Student: Which surface of the target, a DUF3795 domain-containing protein from Clostridium, does this antibody Fv cover?

The target: MGVAFKDVNFNELVNKLAPCCLEDEVCSTCTKEKCLIGYGKECIKGCLKNKVTYVENGYGNIPITDTKLYDKDYVITAIADILKRCKSCQENHYDNCIINVLRNCYEISLFGEGQEYQGSTFMYLNGLKSINEEMADKIFAKYSEK

The starting binder: VH: QVQLQQSGAELVKPGASVKLSCKASGYTSTYEYTYWVKQRPGQGLEWIGEIDPETGNTNFNEKFKSKATLTVDKSSSTAYMQLSSLTSEDSAVYYCTRNGAFEYWGQGTLVTVSA VL: DIQMTQSPASLSVSVGETVTITCRASENINNDLAWYQQKQGKSPQLLVYAADFLEDGVPSRFSGSGSGTQYSLKINSLQSEDFGSYYCQHYSDSSTTFGGGTKLEIK

Computed backbone of the complex, before any changes:
Amino acid sequence: MGVAFKDVNFNELVNKLAPCCLEDEVCSTCTKEKCLIGYGKECIKGCLKNKVTYVENGYGNIPITDTKLYDKDYVITAIADILKRCKSCQENHYDNCIINVLRNCYEISLFGEGQEYQGSTFMYLNGLKSINEEMADKIFAKYSEK
Amino acid sequence: QVQLQQSGAELVKPGASVKLSCKASGYTSTYEYTYWVKQRPGQGLEWIGEIDPETGNTNFNEKFKSKATLTVDKSSSTAYMQLSSLTSEDSAVYYCTRNGAFEYWGQGTLVTVSA
Amino acid sequence: DIQMTQSPASLSVSVGETVTITCRASENINNDLAWYQQKQGKSPQLLVYAADFLEDGVPSRFSGSGSGTQYSLKINSLQSEDFGSYYCQHYSDSSTTFGGGTKLEIK
């Protein structure tokens, strides 16, 4: 199970996720099956309605075929926020943890695939540098802001 | 999209029993309990109880513990509520719902208890 | 059991006005509170969950707020389709309780 429901700040998760959503002109008939951000929204709603921090088959249902071009600055900000908040979740990074599901959605939108996180922000960012140094530096810069 | 289809209206005599059904179709989570809610004509909503589809375990509003019996048939995705020893106070619309915050509602089943 | 006190019991207002409905819980419910709209002859429909999260498809003129034991539903710029009954509900523990309801009538 991992992180207690009260320890997850769902309002902040939504505040960072919502700006990533493309406008109605791009997504007038958006479905969660084909939208990384829409899927993230539905996962958060399910967690809130059922008072849980995990998502049934959450990792397996990520719409990895979403090829839409999201605003990189908003997504970078969202990943950085997750890294700041993830300290209490180090022992509980499950595929189905809401934090892990959201981070993977953001990673797919930026890198085309999910990334390893083993409980260390330092190791995570070093791993990202070997894949895309520019993006890793931008995430680190956002993470380092007060 | 989840849909909850409830059984048809019932006209019954005092002292009798009635069994209501609620069939779920569409996507459902294994963690979704079925809840039952009562509404008398012109009155508010009352929670009756809930049932865990995995274990069959129930939890009831104390007011309804001796009135209602909840069961589930997992193979047909159908939940049941039996109301016993019916009186005029049991005349109401009965709803089934899903999720912790009741996102999905059945259309309701009218039960009329009349001599 | 946690008791929910909802007010007002009824309200007669005009289109375009702003309405606030309140619910008070007998103890802290930690934002495990939902709001429902019920139009005459229909099943209730979820408007707000977790105190301040708006259900998909619900117009932005609806909003929920509150914490602890005090919660509110606000309807800005009331529309004719908004009349009906409104209920709050806690789901904080293994039981749940509805508020007594608020009947919203168009003047």
């Amino acid at each position: 199970m991992g992180v207690a429901f009260k320890d997850v700040n769902f309002n902040e998760l939504v505040n960072k996720l919502a700006p990533c959503c493309l406008e109605d002109e791009v997504c007038s008939t958006c479905t969660k099956e084909k939208c990384l951000i829409g899927y993230g929204k539905e996962c958060i709603k399910g967690c809130l309605k059922n008072k849980v921090t995990y998502v049934e088959n959450g990792y397996g249902n990520i719409p990895i075929t979403d090829t839409k071009l999201y605003d990189k600055d908003y997504v970078i900000t969202a990943i950085a926020d997750i890294l700041k908040r993830c300290k209490s979740c180090q022992e509980n990074h499950y595929d189905n943890c809401i934090i892990n599901v959201l981070r993977n959605c953001y990673e797919i939108s930026l890198f085309g695939e999910g990334q390893e996180y083993q409980g260390s922000t330092f190791m995570y960012l070093n791993g990202l540098k070997s894949i895309n140094e520019e993006m890793a530096d931008k995430i680190f810069a956002k993470y380092s802001e007060k | 999209q989840v849909q909850l289809q409830q059984s048809g209206a019932e006209l019954v005599k005092p002292g009798a029993s009635v069994k209501l059904s609620c069939k779920a179709s569409g996507y459902t989570s294994t963690y979704e309990y079925t809840y039952w809610v009562k509404q008398r004509p012109g009155q508010g909503l009352e929670w009756i109880g809930e049932i865990d589809p995995e274990t069959g375990n129930t939890n009831f509003n104390e007011k309804f513990k001796s009135k209602a019996t909840l069961t589930v048939d997992k193979s047909s995705s159908t939940a049941y509520m039996q109301l016993s020893s019916l009186t005029s106070e049991d005349s109401a619309v009965y709803y089934c719902t899903r999720n912790g915050a009741f996102e999905y509602w059945g259309q309701g089943t009218l039960v009329t208890v009349s001599a | 059991d946690i008791q929910m006190t909802q007010s007002p019991a009824s309200l007669s207002v005009s289109v375009g006005e702003t309405v606030t409905i309140t619910c008070r819980a007998s103890e802290n419910i930690n934002n495990d509170l939902a709001w429902y709209q019920q139009k005459q002859g229909k099943s209730p429909q979820l408007l707000v969950y977790a105190a301040d999260f708006l259900e998909d498809g619900v117009p932005s003129r609806f909003s929920g707020s509150g914490s602890g034991t005090q919660y509110s539903l606000k309807i800005n710029s009331l529309q004719s389709e908004d009349f009906g009954s409104y209920y709050c509900q806690h789901y904080s523990d293994s039981s749940t309780t509805f508020g007594g309801g608020t009947k919203l009538e168009i003047k």

Tutor: Mainly a helical stretch carrying K45, L48, K49 and N50, the loop residues K51 and E56, and N11 and V14 on another helix. Numbering is sequential along each chain, not by an antibody scheme. All structures and binding effects here are computed, not measured. Each variant is compared with the parent, the best design so far.

Student: What do light-chain Y49->M and D52->N do?

Tutor: Predicted affinity falls sharply. The parent's Y49, a framework residue, lies against target K45, L48 and K49, while D52 only grazes N11. The variant has no reliable pose. Losing the broad ring is the likelier cause, though neither substitution is isolated.

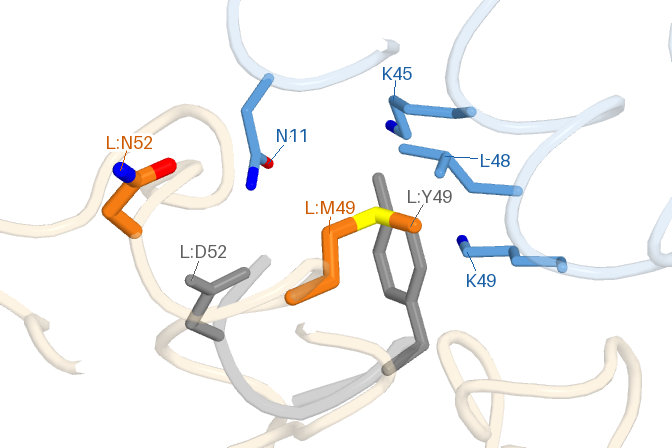
Light-chain Y49->M and D52->N near target N11, K45, L48 and K49, with old side chains gray, new ones orange and target residues blue. The close-ups each come from a single predicted structure, whose polar contacts are dashed; the description keeps to bonds found in a majority of the models.

Student: And heavy-chain N99->R with G100->A?

Tutor: That brings a predicted gain, and the variant becomes the parent. Both CDR-H3 residues previously just brushed target K49 and N50. Now R99 rests against both, while A100 meets N50 and forms a backbone-to-backbone hydrogen bond with K49. A snugger fit may outweigh placing arginine near a lysine, but the credit belongs to the pair.

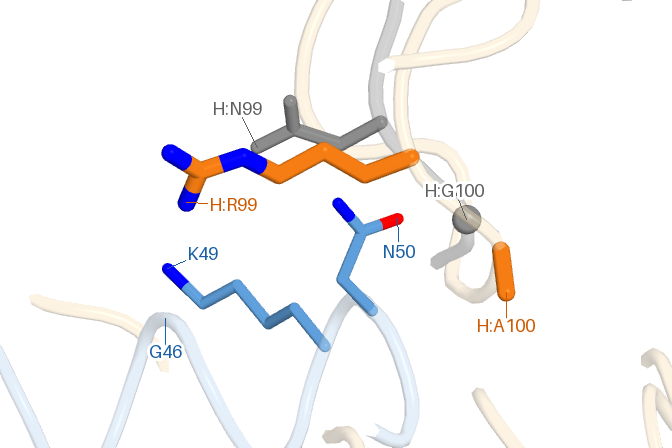
Heavy-chain N99->R and G100->A beside target G46, K49 and N50.

Student: What about light-chain F53->M and Y91->Q?

Tutor: The predicted loss is large. In the parent, F53 covers target N11, V14 and L48, and Y91 lies along K51. The variant cannot be placed with confidence, perhaps because flexible side chains replace two flat, rigid surfaces.

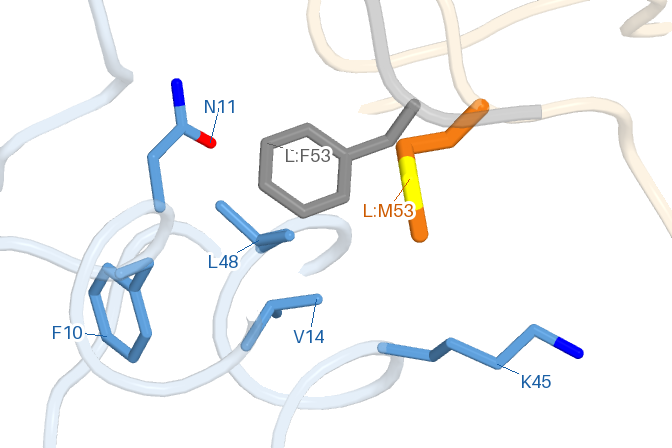
Light-chain F53->M with target F10, N11, V14, K45 and L48.

Student: How does light-chain D56->Q with S92->Y fare?

Tutor: It is predicted to diminish binding. D56 forms a salt bridge with target K45, despite the nearby negative E42, and the S92 backbone hydrogen-bonds to K51. Neither replacement keeps a stable contact. Glutamine lacks the charge for that bridge, and tyrosine's bulk may shift its loop.

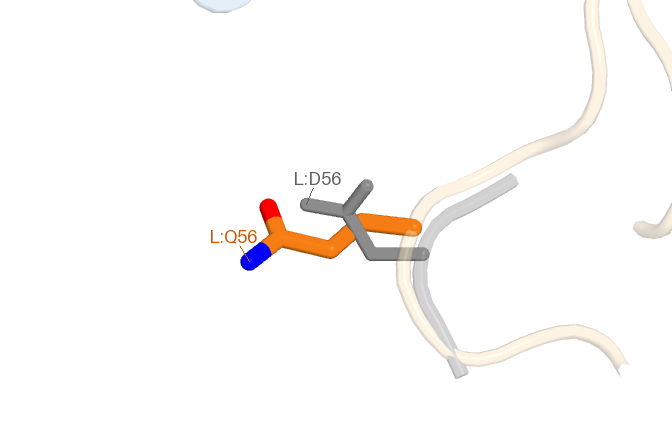
Light-chain D56->Q, with the parent laid onto the new pose and no target residue close enough to draw.

Student: Heavy-chain T30->H with light-chain E55->S?

Tutor: Predicted affinity falls. Heavy-chain position 30 only skims target E56 either way. Serine, however, gives up the salt bridge from light-chain E55 to target K49, and heavy-chain A101 stops packing against that lysine too. Disturbing the surroundings of K49 probably explains the drop.

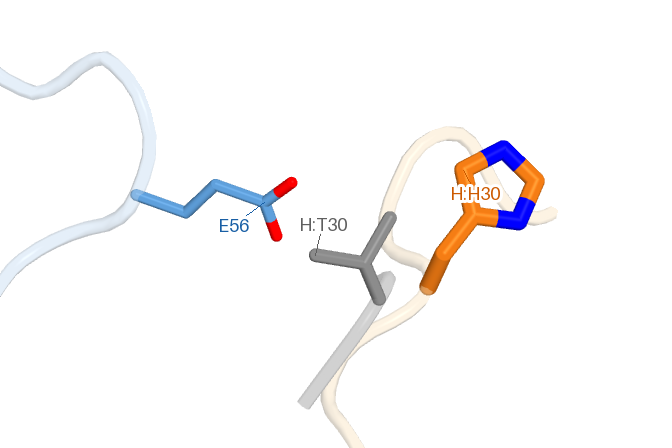
Heavy-chain T30->H near target E56.

Student: What follows from heavy-chain Y31->S and E32->R?

Tutor: A predicted loss. Y31 leans on target Y54 and E56, and E32 lightly touches N50; neither new residue holds a contact. Light-chain F53 gains target F10, and light-chain Y91 trades its packing on K51 for a hydrogen bond to the L48 backbone. Reversing a charge near this lysine-rich surface may be part of the cost.

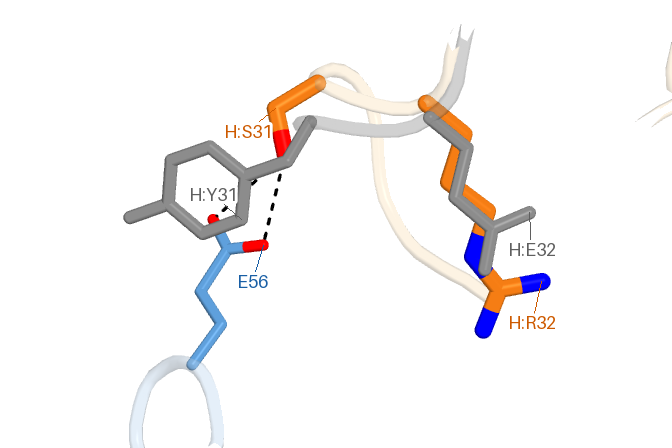
Heavy-chain Y31->S and E32->R near target E56, with the parent laid onto the new pose.

Student: And heavy-chain Y31->H with light-chain D32->W?

Tutor: The pair is predicted to boost binding and is carried forward as the parent. Light-chain D32 had a salt bridge to target K51. Tryptophan forfeits that but spreads across V3, F5, L48 and K51, a largely greasy patch that suits a big ring. Heavy-chain H31 keeps target E56 and loses Y54. Hydrogen bonds also appear from heavy-chain E32 to target N50 and from light-chain Y91 to the L48 backbone. The tryptophan looks like the main contributor, though that is an inference.

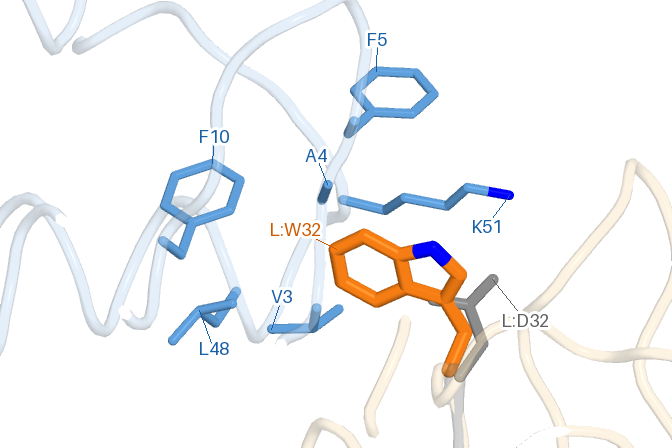
Light-chain D32->W among target V3, A4, F5, F10, L48 and K51.

Student: What happens with heavy-chain T30->D and H31->S?

Tutor: Predicted affinity stays about level, so the parent stands. D30 loses threonine's faint touch on target E56, while S31 hydrogen-bonds to E56 where histidine packed against it. A ring seems dispensable here, which casts suspicion on E32->R in the earlier serine variant.

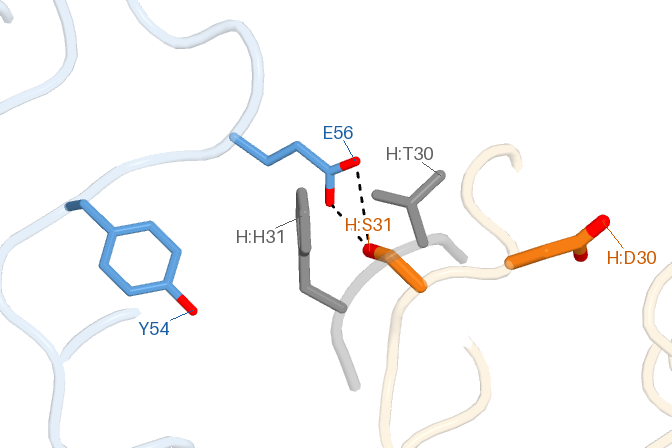
Heavy-chain T30->D and H31->S near target Y54 and E56.

Student: Heavy-chain E103->W with light-chain W32->D?

Tutor: Predicted affinity drops steeply, and no dependable pose remains. The substitutions remove the salt bridge from E103 to target K49 and the ring covering V3, F5, L48 and K51. Earlier parents dock with light-chain D32, so replacing E103 probably adds damage of its own.

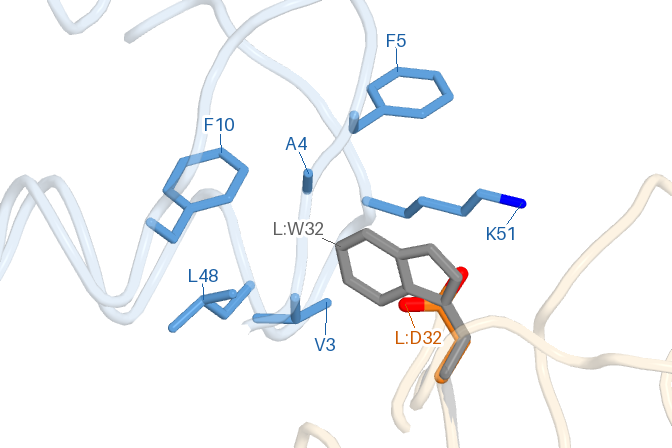
Light-chain W32->D, laid onto the parent's pose, with target V3, F5, L48 and K51.

Student: How about light-chain Y91->R and S92->H?

Tutor: A large predicted loss results. In the parent, Y91 hydrogen-bonds to the target's L48 backbone and lines K51, which the S92 backbone also holds. The variant's placement is uncertain, but arginine would bring positive charge close to target lysines.

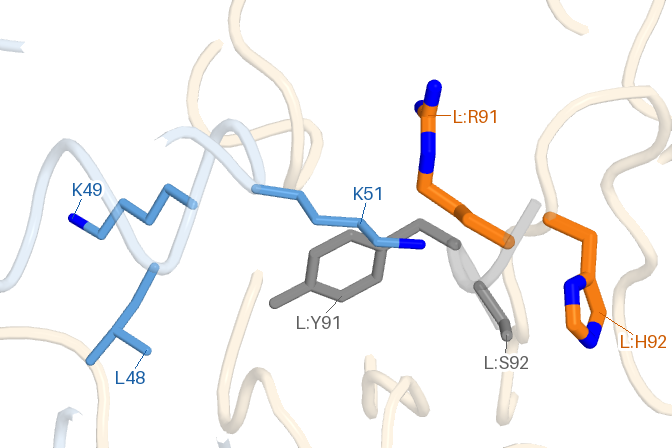
Light-chain Y91->R and S92->H, laid onto the parent's pose, beside target L48, K49 and K51.

Student: And light-chain W32->I with Y91->H?

Tutor: These are predicted to diminish binding greatly, leaving no trustworthy pose. Both original rings contact target L48 and K51. Isoleucine is hydrophobic and histidine aromatic, but both are smaller, so they may lack the reach to cover this patch.

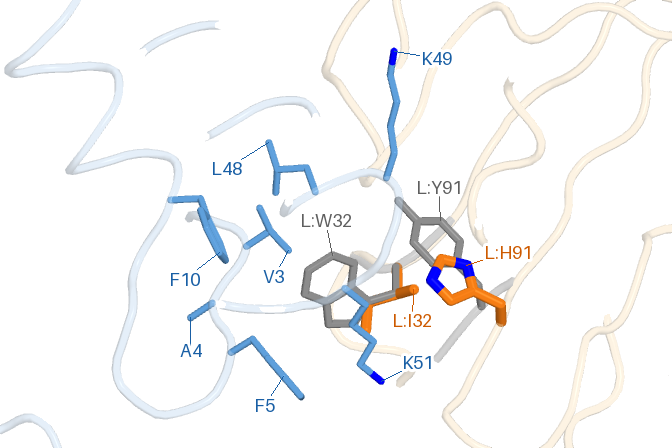
Light-chain W32->I and Y91->H, laid onto the parent's pose, near target V3, F5, L48 and K51.

Student: What of heavy-chain T30->P with light-chain Y49->H?

Tutor: Predicted affinity falls a long way, with no settled pose. T30 scarcely meets target E56, whereas Y49 spans K45, L48 and K49. Histidine may cover those poorly, although proline could also distort CDR-H1.

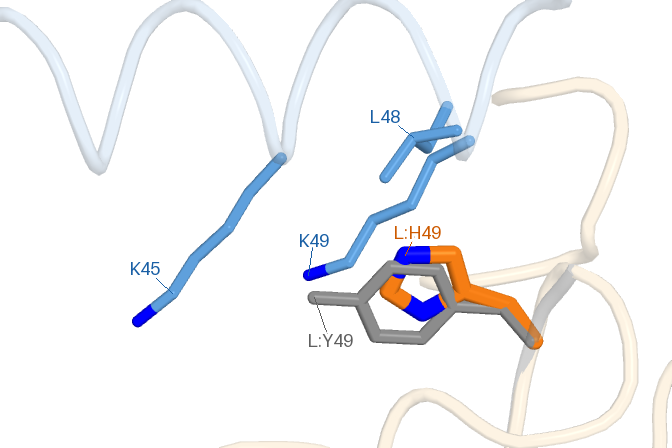
Light-chain Y49->H, laid onto the parent's pose, against target K45, L48 and K49.

Student: Light-chain F53->R and Y91->R?

Tutor: The predicted loss is severe, and the docking is unreliable. F53 no longer offers a ring to target N11, V14 and L48, nor Y91 to K51. Two arginines plausibly clash with a surface of hydrophobic and positive side chains.

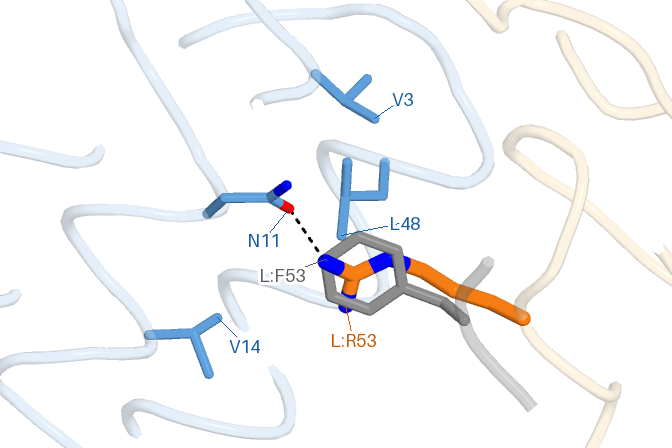
Light-chain F53->R near target V3, N11, V14 and L48.

Student: What do heavy-chain H31->Y and light-chain S92->G do?

Tutor: Predicted binding is essentially unchanged, and the parent is kept. Tyrosine rests on target E56 as histidine does. Glycine loses the backbone hydrogen bond to K51, but light-chain D93 gains a salt bridge to that lysine, possibly compensating.

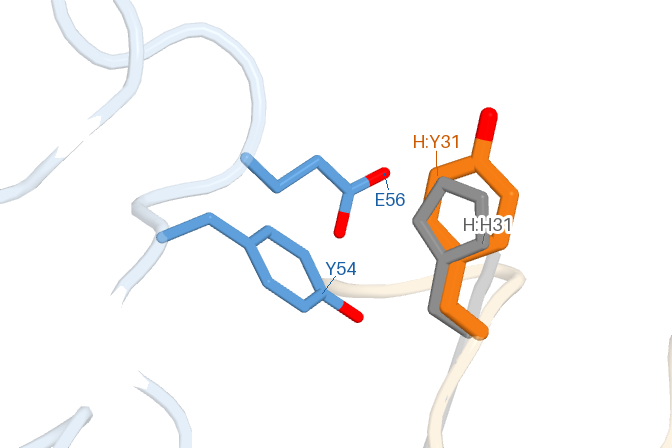
Heavy-chain H31->Y beside target Y54 and E56.

Student: And light-chain Y49->W with S92->R?

Tutor: Predicted affinity falls heavily. Yet W49 still lies on target K45, L48 and K49, and R92 keeps the backbone hydrogen bond to K51. Elsewhere, heavy-chain E32 loses its bond to target N50, light-chain A50 leaves L48, and heavy-chain R99 no longer has its charge near K49. The extra bulk may shift the fit, but these contacts do not explain so large a drop.

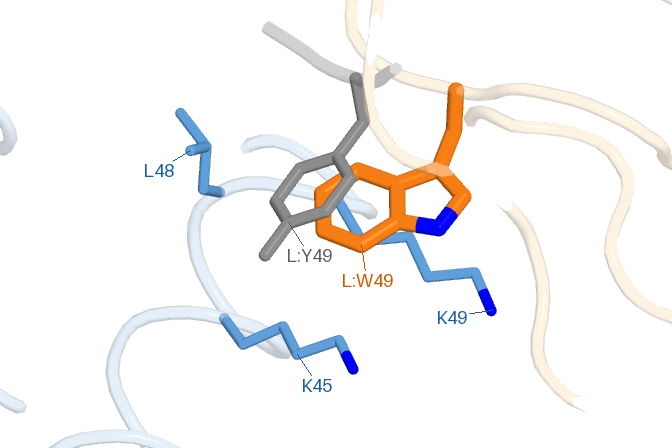
Light-chain Y49->W against target K45, L48 and K49.

Student: Which design comes out best overall?

Tutor: The one carrying heavy-chain Y31->H, N99->R and G100->A with light-chain D32->W. It has a confidently modelled interface and a large predicted gain over the start.

Its sequences: VH: QVQLQQSGAELVKPGASVKLSCKASGYTSTHEYTYWVKQRPGQGLEWIGEIDPETGNTNFNEKFKSKATLTVDKSSSTAYMQLSSLTSEDSAVYYCTRRAAFEYWGQGTLVTVSA VL: DIQMTQSPASLSVSVGETVTITCRASENINNWLAWYQQKQGKSPQLLVYAADFLEDGVPSRFSGSGSGTQYSLKINSLQSEDFGSYYCQHYSDSSTTFGGGTKLEIK

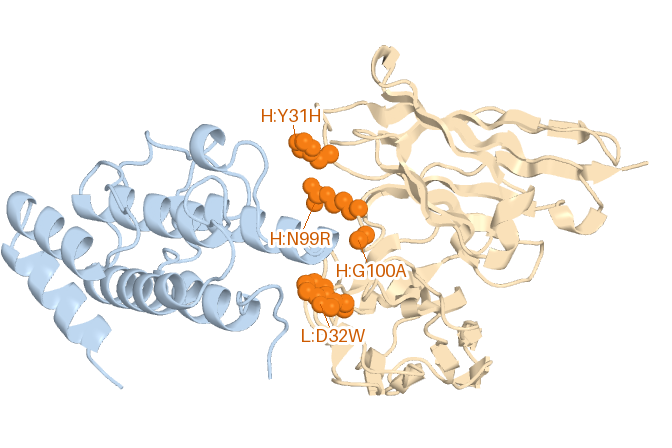
The whole final complex, with the target pale blue, the binder pale orange and side chains differing from the start as orange spheres.

Student: So what does this target want from a binder?

Tutor: The predictions favor aromatic rings around target L48: light-chain W32, reaching V3 and F5, together with Y49, F53 and Y91. They favor acids facing the lysines, with heavy-chain E103 and light-chain E55 at target K49, and light-chain D56 at K45. Heavy-chain R99, A100 and A101 fit closely along target K49 and N50, and heavy-chain E32 adds a hydrogen bond to N50. Heavy-chain position 31 accepts histidine, tyrosine or serine, and light-chain 92 seems best kept small.

They disfavor removing those acids, shrinking those rings or swapping them for arginine, and enlarging light-chain Y49. Because every variant changes two residues, each single-position preference remains an inference.